# Substitutions in a minibinder against a cyclic nucleotide-binding domain-containing protein

The target is a cyclic nucleotide-binding domain-containing protein from Chloroflexota.

Target sequence: MPENLPVIPLFEGFDAGQYSALNAIFERYKCPPNTTVFQQGDPPDFLYLILKGRAVIAYKPYDGPPIVITRLKVGDVFGWSAVIGGKKYTSSVMSVSELEALRIRRQDIFDLLNNSPEIGKIIIDRLALNVSPRWKNAHEQIHQFIETNRRQP

Starting binder sequence: MKKVSFEKFKKRYEKALGEEASDKEARAVMYAFLNSPILQKFVFLFAPFIDTYEDYIELASNGDDPEGVWMTYVYKNAMLKD

All structures and outcomes here are computed predictions, not laboratory measurements.

Design 1. Predicted binding with A28L worsens sharply relative to the starting binder. A28, in the binder's second helix, rests against target F110 and L113, and with leucine there the binder has no reliably predicted placement. The likely reason is that a methyl group fills the available space, so a larger side chain pushes the helices apart.

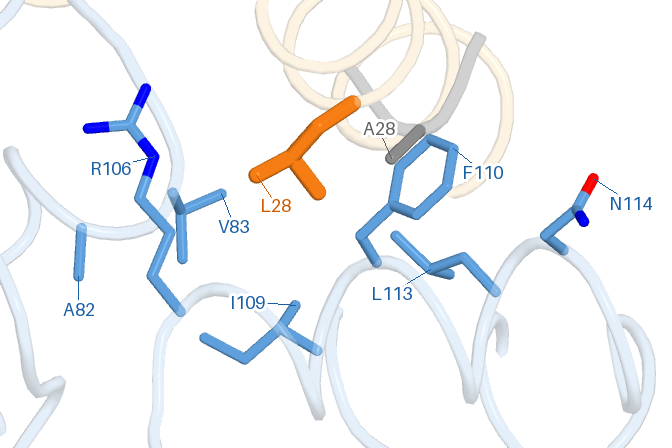
A28L near target F110, L113 and N114, with the old side chain in gray, the new one in orange and target residues in blue. Throughout, dashed lines are the polar contacts of just the one model drawn; only those that persist from model to model count as bonds in the text.

Design 2. With E58F in place, modelled binding falls steeply. E58, in the binder's fourth helix, only grazes target F145. A phenylalanine could in principle pair with that ring, but no convincing complex emerges. So faint an original contact does not explain so large a loss.

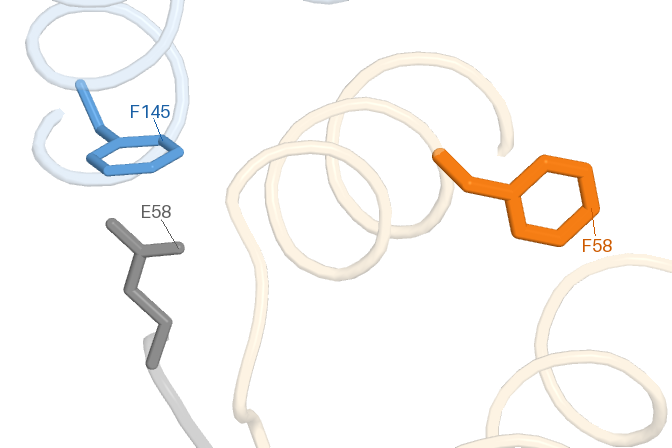
E58F laid onto the earlier design's pose, beside target F145.

Design 3. Variant D55Y shows a large loss in predicted affinity. D55, also in the binder's fourth helix, makes no lasting contact with the target, yet tyrosine leaves the bound arrangement uncertain. The contacts offer no explanation.

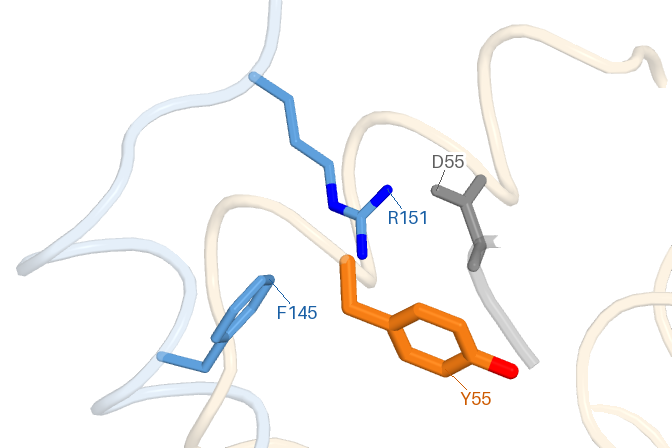
D55Y laid onto the earlier design's pose, with target F145 and R151.

Design 4. Computed binding with L17P worsens greatly. L17, in the binder's first helix, lies against target G86 in a loop, while the proline variant cannot be placed with confidence. Proline lacks the amide hydrogen used in helical hydrogen bonds, so it may distort the segment that meets this loop.

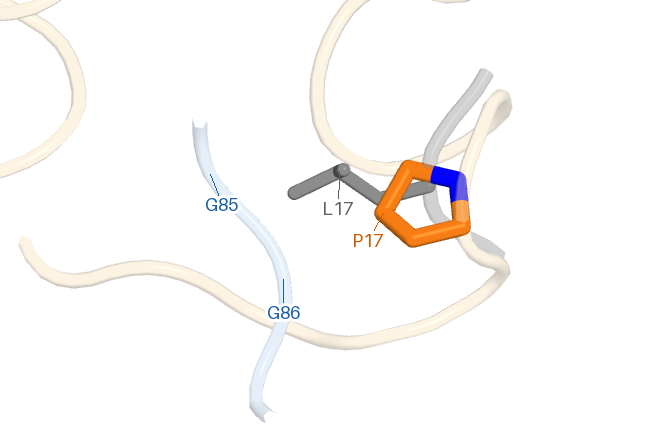
L17P beside target G85 and G86.

Design 5. With A60G in place, predicted binding falls far below that of the running best, still the starting binder. A60, in the binder's fourth helix, touches target Y59, and glycine yields no dependable complex. Removing the methyl group probably costs a nonpolar contact and may also loosen the helix.

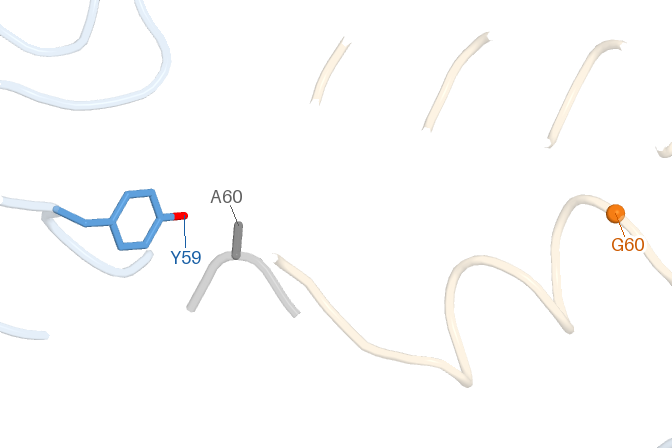
A60G laid onto the earlier design's pose, beside target Y59.

Design 6. Variant Y31N shows a gain in predicted affinity and becomes the running best. In the binder's second helix, tyrosine leans on target L113 and P117, whereas asparagine hydrogen-bonds to target N114. Binder R27 and the backbone of binder A28 also engage N114, although binder L39 and D65 lose their packing against target W80 and W135, respectively. Shedding the bulky ring may let the helix settle better, so the new side-chain bond need not be the cause.

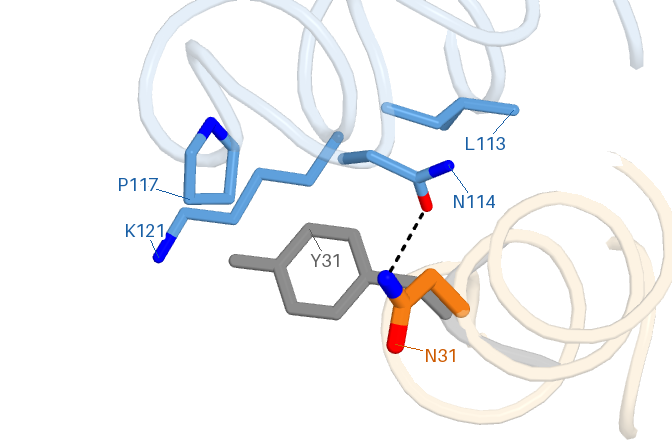
Y31N among target L113, N114, P117 and K121.

Design 7. Modelled binding with S61V worsens. Serine, in the binder's fourth helix, only brushes target Y59, P61 and Y62, while valine sits against Y59. Elsewhere, binder D64 meets target A138 and binder P66 loses target T90. The branched side chain may gain its own contact at the price of shifting its neighbors.

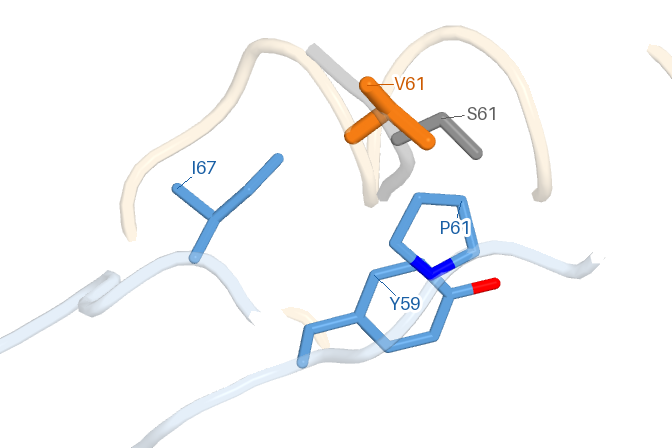
S61V with target Y59, P61 and I67, the old binder laid onto the new pose.

Design 8. With V29I in place, computed binding falls sharply. V29, in the binder's second helix, nestles against target I84, and isoleucine leaves no well-defined bound position. The substitution adds just one carbon and keeps the hydrophobic character, which suggests a site with little spare room.

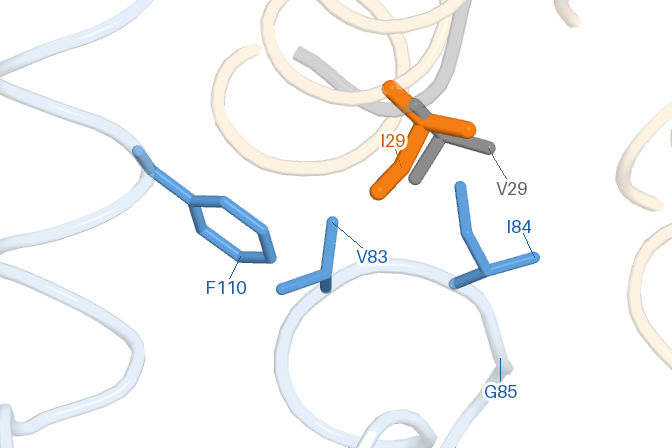
V29I among target V83, I84, G85 and F110.

Design 9. Variant M71I shows essentially no change in predicted affinity and is not kept. Methionine, in the binder's fifth helix, contacts target I84 and W135. Isoleucine retains both and also reaches target W80. This hydrophobic patch seems to accept either shape, and the added contact brings no evident benefit.

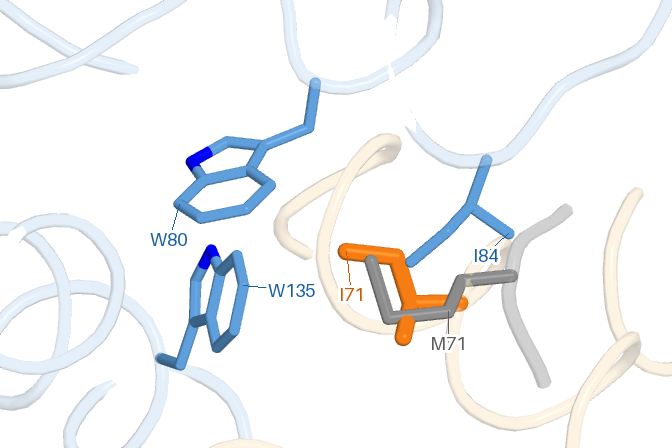
M71I beside target W80, I84 and W135.

Design 10. Predicted binding with A60S worsens severely. Serine lies against target Y59 just as alanine does, so no lost partner accounts for the drop. Together with A60G, the result suggests a need for alanine's small nonpolar surface, its strong preference for helices, or both.

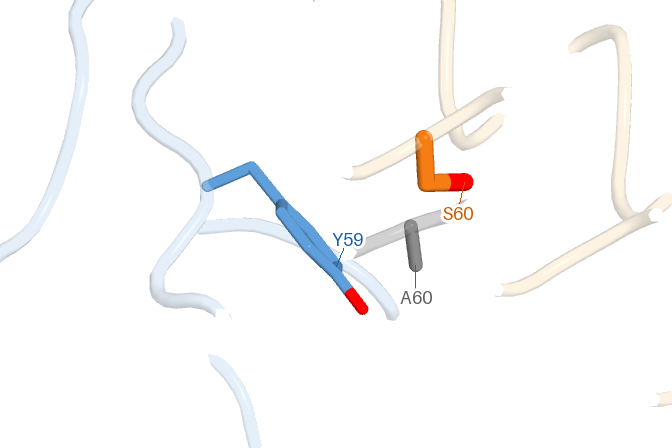
A60S beside target Y59.

Design 11. With D64I in place, modelled binding rises greatly, and the substitution joins Y31N in the running best. Aspartate, in the loop before the binder's fifth helix, scarcely reaches target I69. Isoleucine settles against target Q141, I142 and F145, while binder L39, F42 and F46 gain contacts with target W80, K136 and W135, respectively. The gain may come from removing a charge that is costly to bury beside a largely nonpolar surface; this design alone cannot show whether the new packing matters.

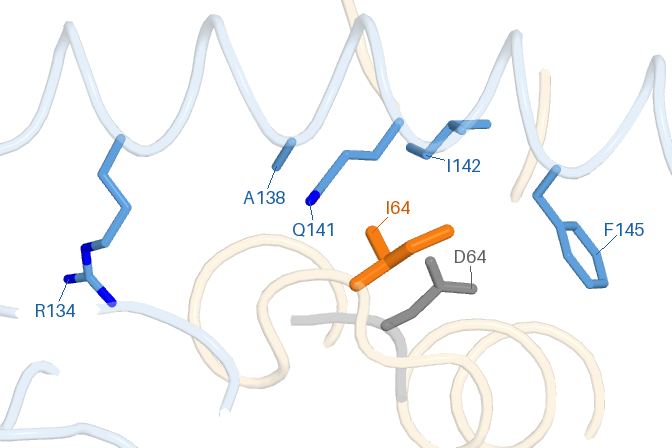
D64I with target R134, A138, Q141, I142 and F145.

Design 12. Variant E20K shows about the same predicted affinity as the running best, which stands. In the loop between the binder's first two helices, either side chain only skims target K87. A salt bridge appears elsewhere, between binder E58 and target R150. Binder position 20 is probably too exposed for its charge to matter.

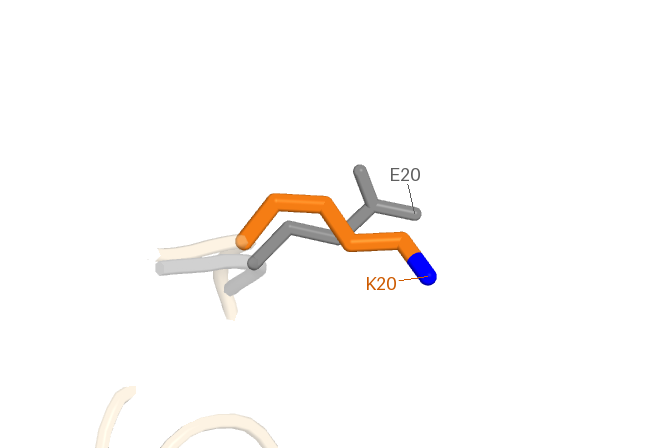
E20K, with no target residue close enough to be drawn.

Design 13. Computed binding with I64T holds, and the running best keeps isoleucine. Threonine still meets target I142 but gives up target Q141 and F145. That a smaller, more polar residue does about as well suggests that those contacts contribute little.

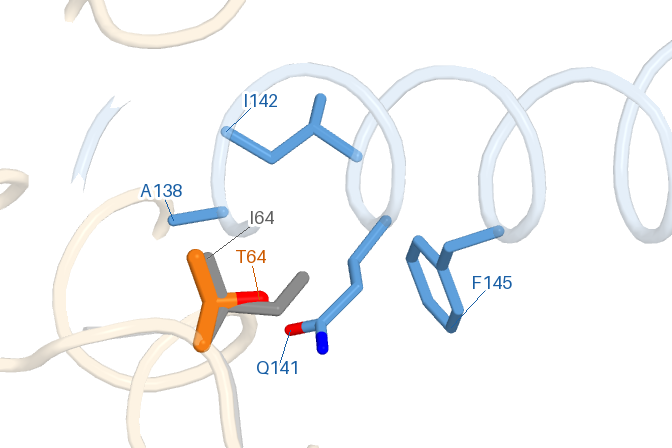
I64T with target A138, Q141, I142 and F145.

Design 14. With I64G in place, predicted binding stays level, and isoleucine is again retained. Glycine makes only glancing contact with target I69, A138 and I142. Elsewhere, binder W70 moves its hydrogen bond from the backbone of target G85 to that of I84, binder Y75 meets target I84, and binder Y13 loses its bond to target G86. Since isoleucine, threonine and glycine perform alike, the gain from D64I most plausibly comes from losing aspartate.

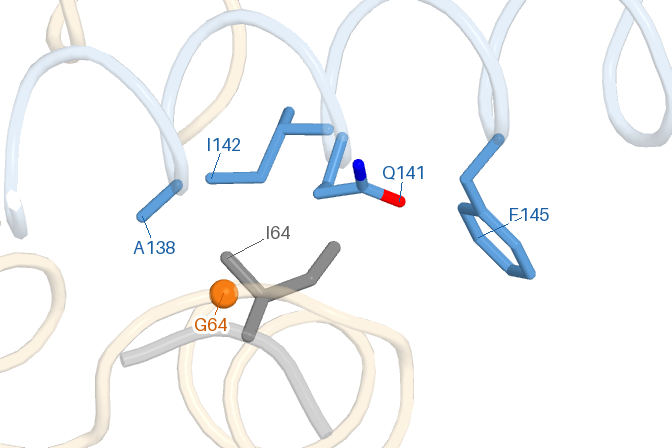
I64G with target A138, Q141, I142 and F145.

Design 15. Variant F46D shows a loss in modelled affinity. F46, in the binder's third helix, spans target W135, A138, H139 and I142. Aspartate instead hydrogen-bonds to H139 and touches target H143, while binder L39 loses target W80. Binder D55 and E58 gain salt bridges to target R150, but these polar contacts apparently cannot replace a well-buried aromatic ring.

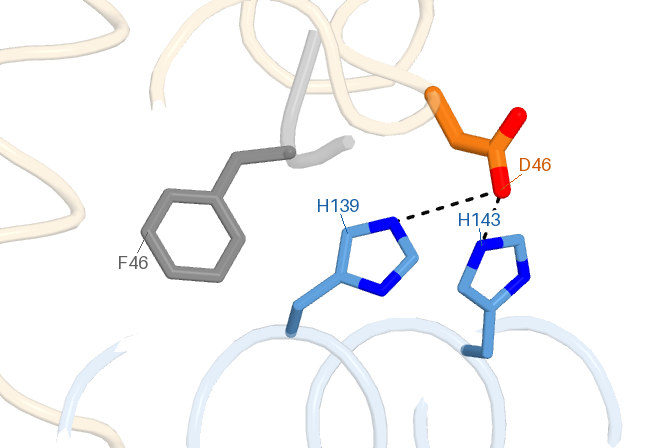
F46D with target H139 and H143, the old binder laid onto the new pose.

Design 16. Predicted binding with E25F worsens. E25, in the binder's second helix, forms salt bridges with target K87 and R106, accepts a hydrogen bond from the backbone of target G86, and lies against target F110. Phenylalanine touches R106 and F110 but makes none of these polar bonds, which probably explains the loss at this positively charged site.

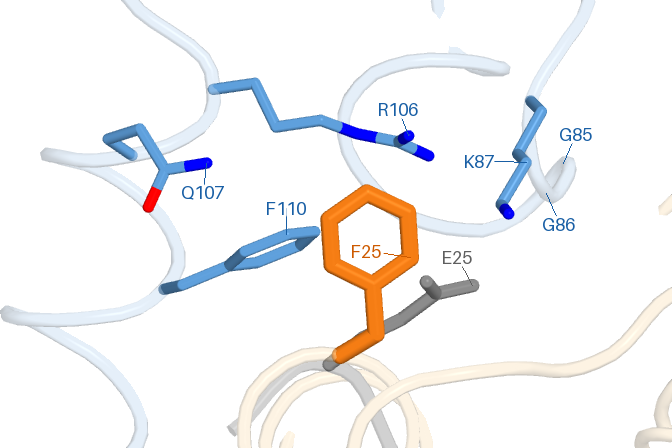
E25F among target G86, K87, R106 and F110.

Design 17. With N31I in place, computed binding stays level, and the running best keeps asparagine. Isoleucine trades hydrogen bonds to target N114 and the backbone of target L113 for packing against L113. Binder Y13, A28 and W70 also lose hydrogen bonds to the target. The tie suggests that Y31N helps mainly by removing the large ring.

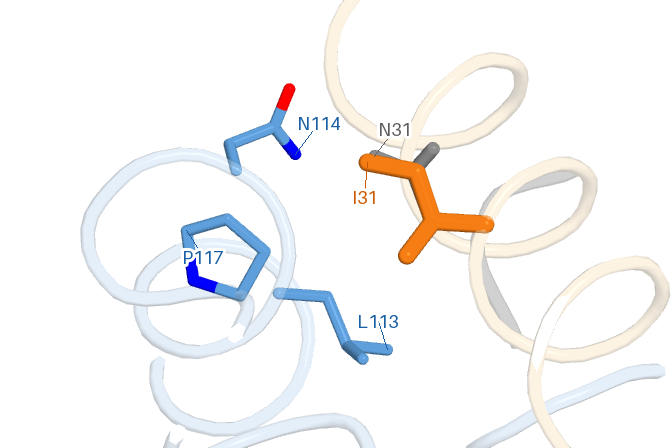
N31I beside target L113, N114 and P117.

Design 18. Variant L39D shows a large loss in predicted affinity. L39, in the binder's third helix, sits among target W80, A128 and W135, and with aspartate no trustworthy complex is modelled. A carboxylate in this hydrophobic pocket would likely shed its water without finding a compensating charge.

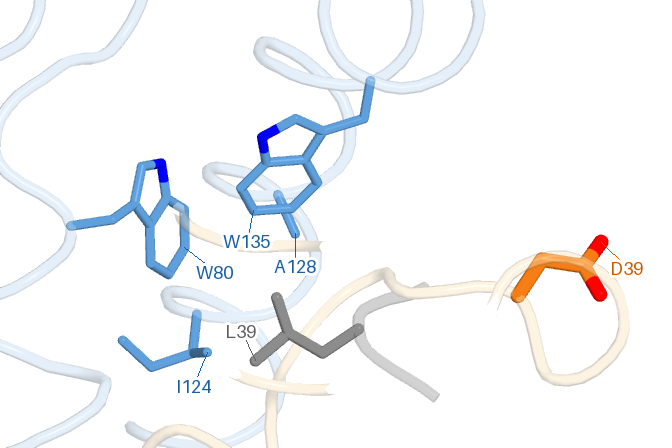
L39D laid onto the earlier design's pose, among target W80, I124, A128 and W135.

The best design overall is design 11, which carries Y31N+D64I. It is predicted to bind far better than the starting binder, and its interface is modelled with confidence.

Final binder sequence: MKKVSFEKFKKRYEKALGEEASDKEARAVMNAFLNSPILQKFVFLFAPFIDTYEDYIELASNGIDPEGVWMTYVYKNAMLKD

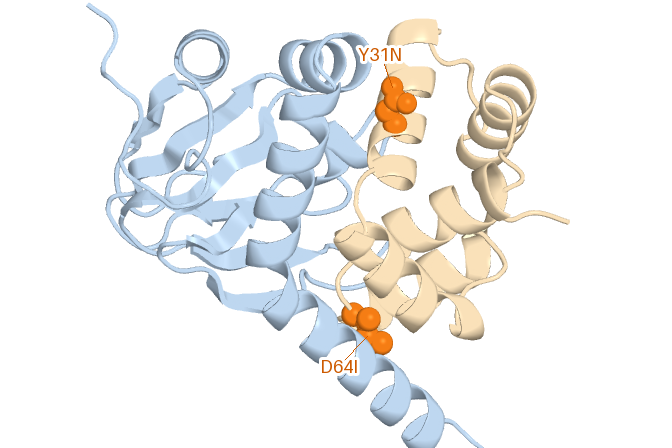
The whole final complex, with the target in pale blue, the binder in pale orange and the side chains changed by Y31N+D64I as orange spheres.

For this target, the predictions favor a hydrophobic core with charged partners at its edge. Binder L39 and F46 cover the target surface running from W80 and W135 to I142, and either methionine or isoleucine serves at binder position 71. Glutamate suits binder position 25, facing target K87 and R106. Close contacts favor small nonpolar residues: binder A28 against target F110 and L113, binder V29 against target I84, and binder A60 against target Y59. Binder position 31 does better with a medium-sized side chain, polar or not, while position 64 accepts isoleucine, threonine or glycine, all uncharged.

In the binder, the predictions disfavor aspartate at 39, 46 or 64, tyrosine at 31, phenylalanine at 25, added bulk at 28, 29 or 61, glycine or serine at 60, and proline at 17. They also strongly disfavor D55Y and E58F, for reasons the contacts do not reveal.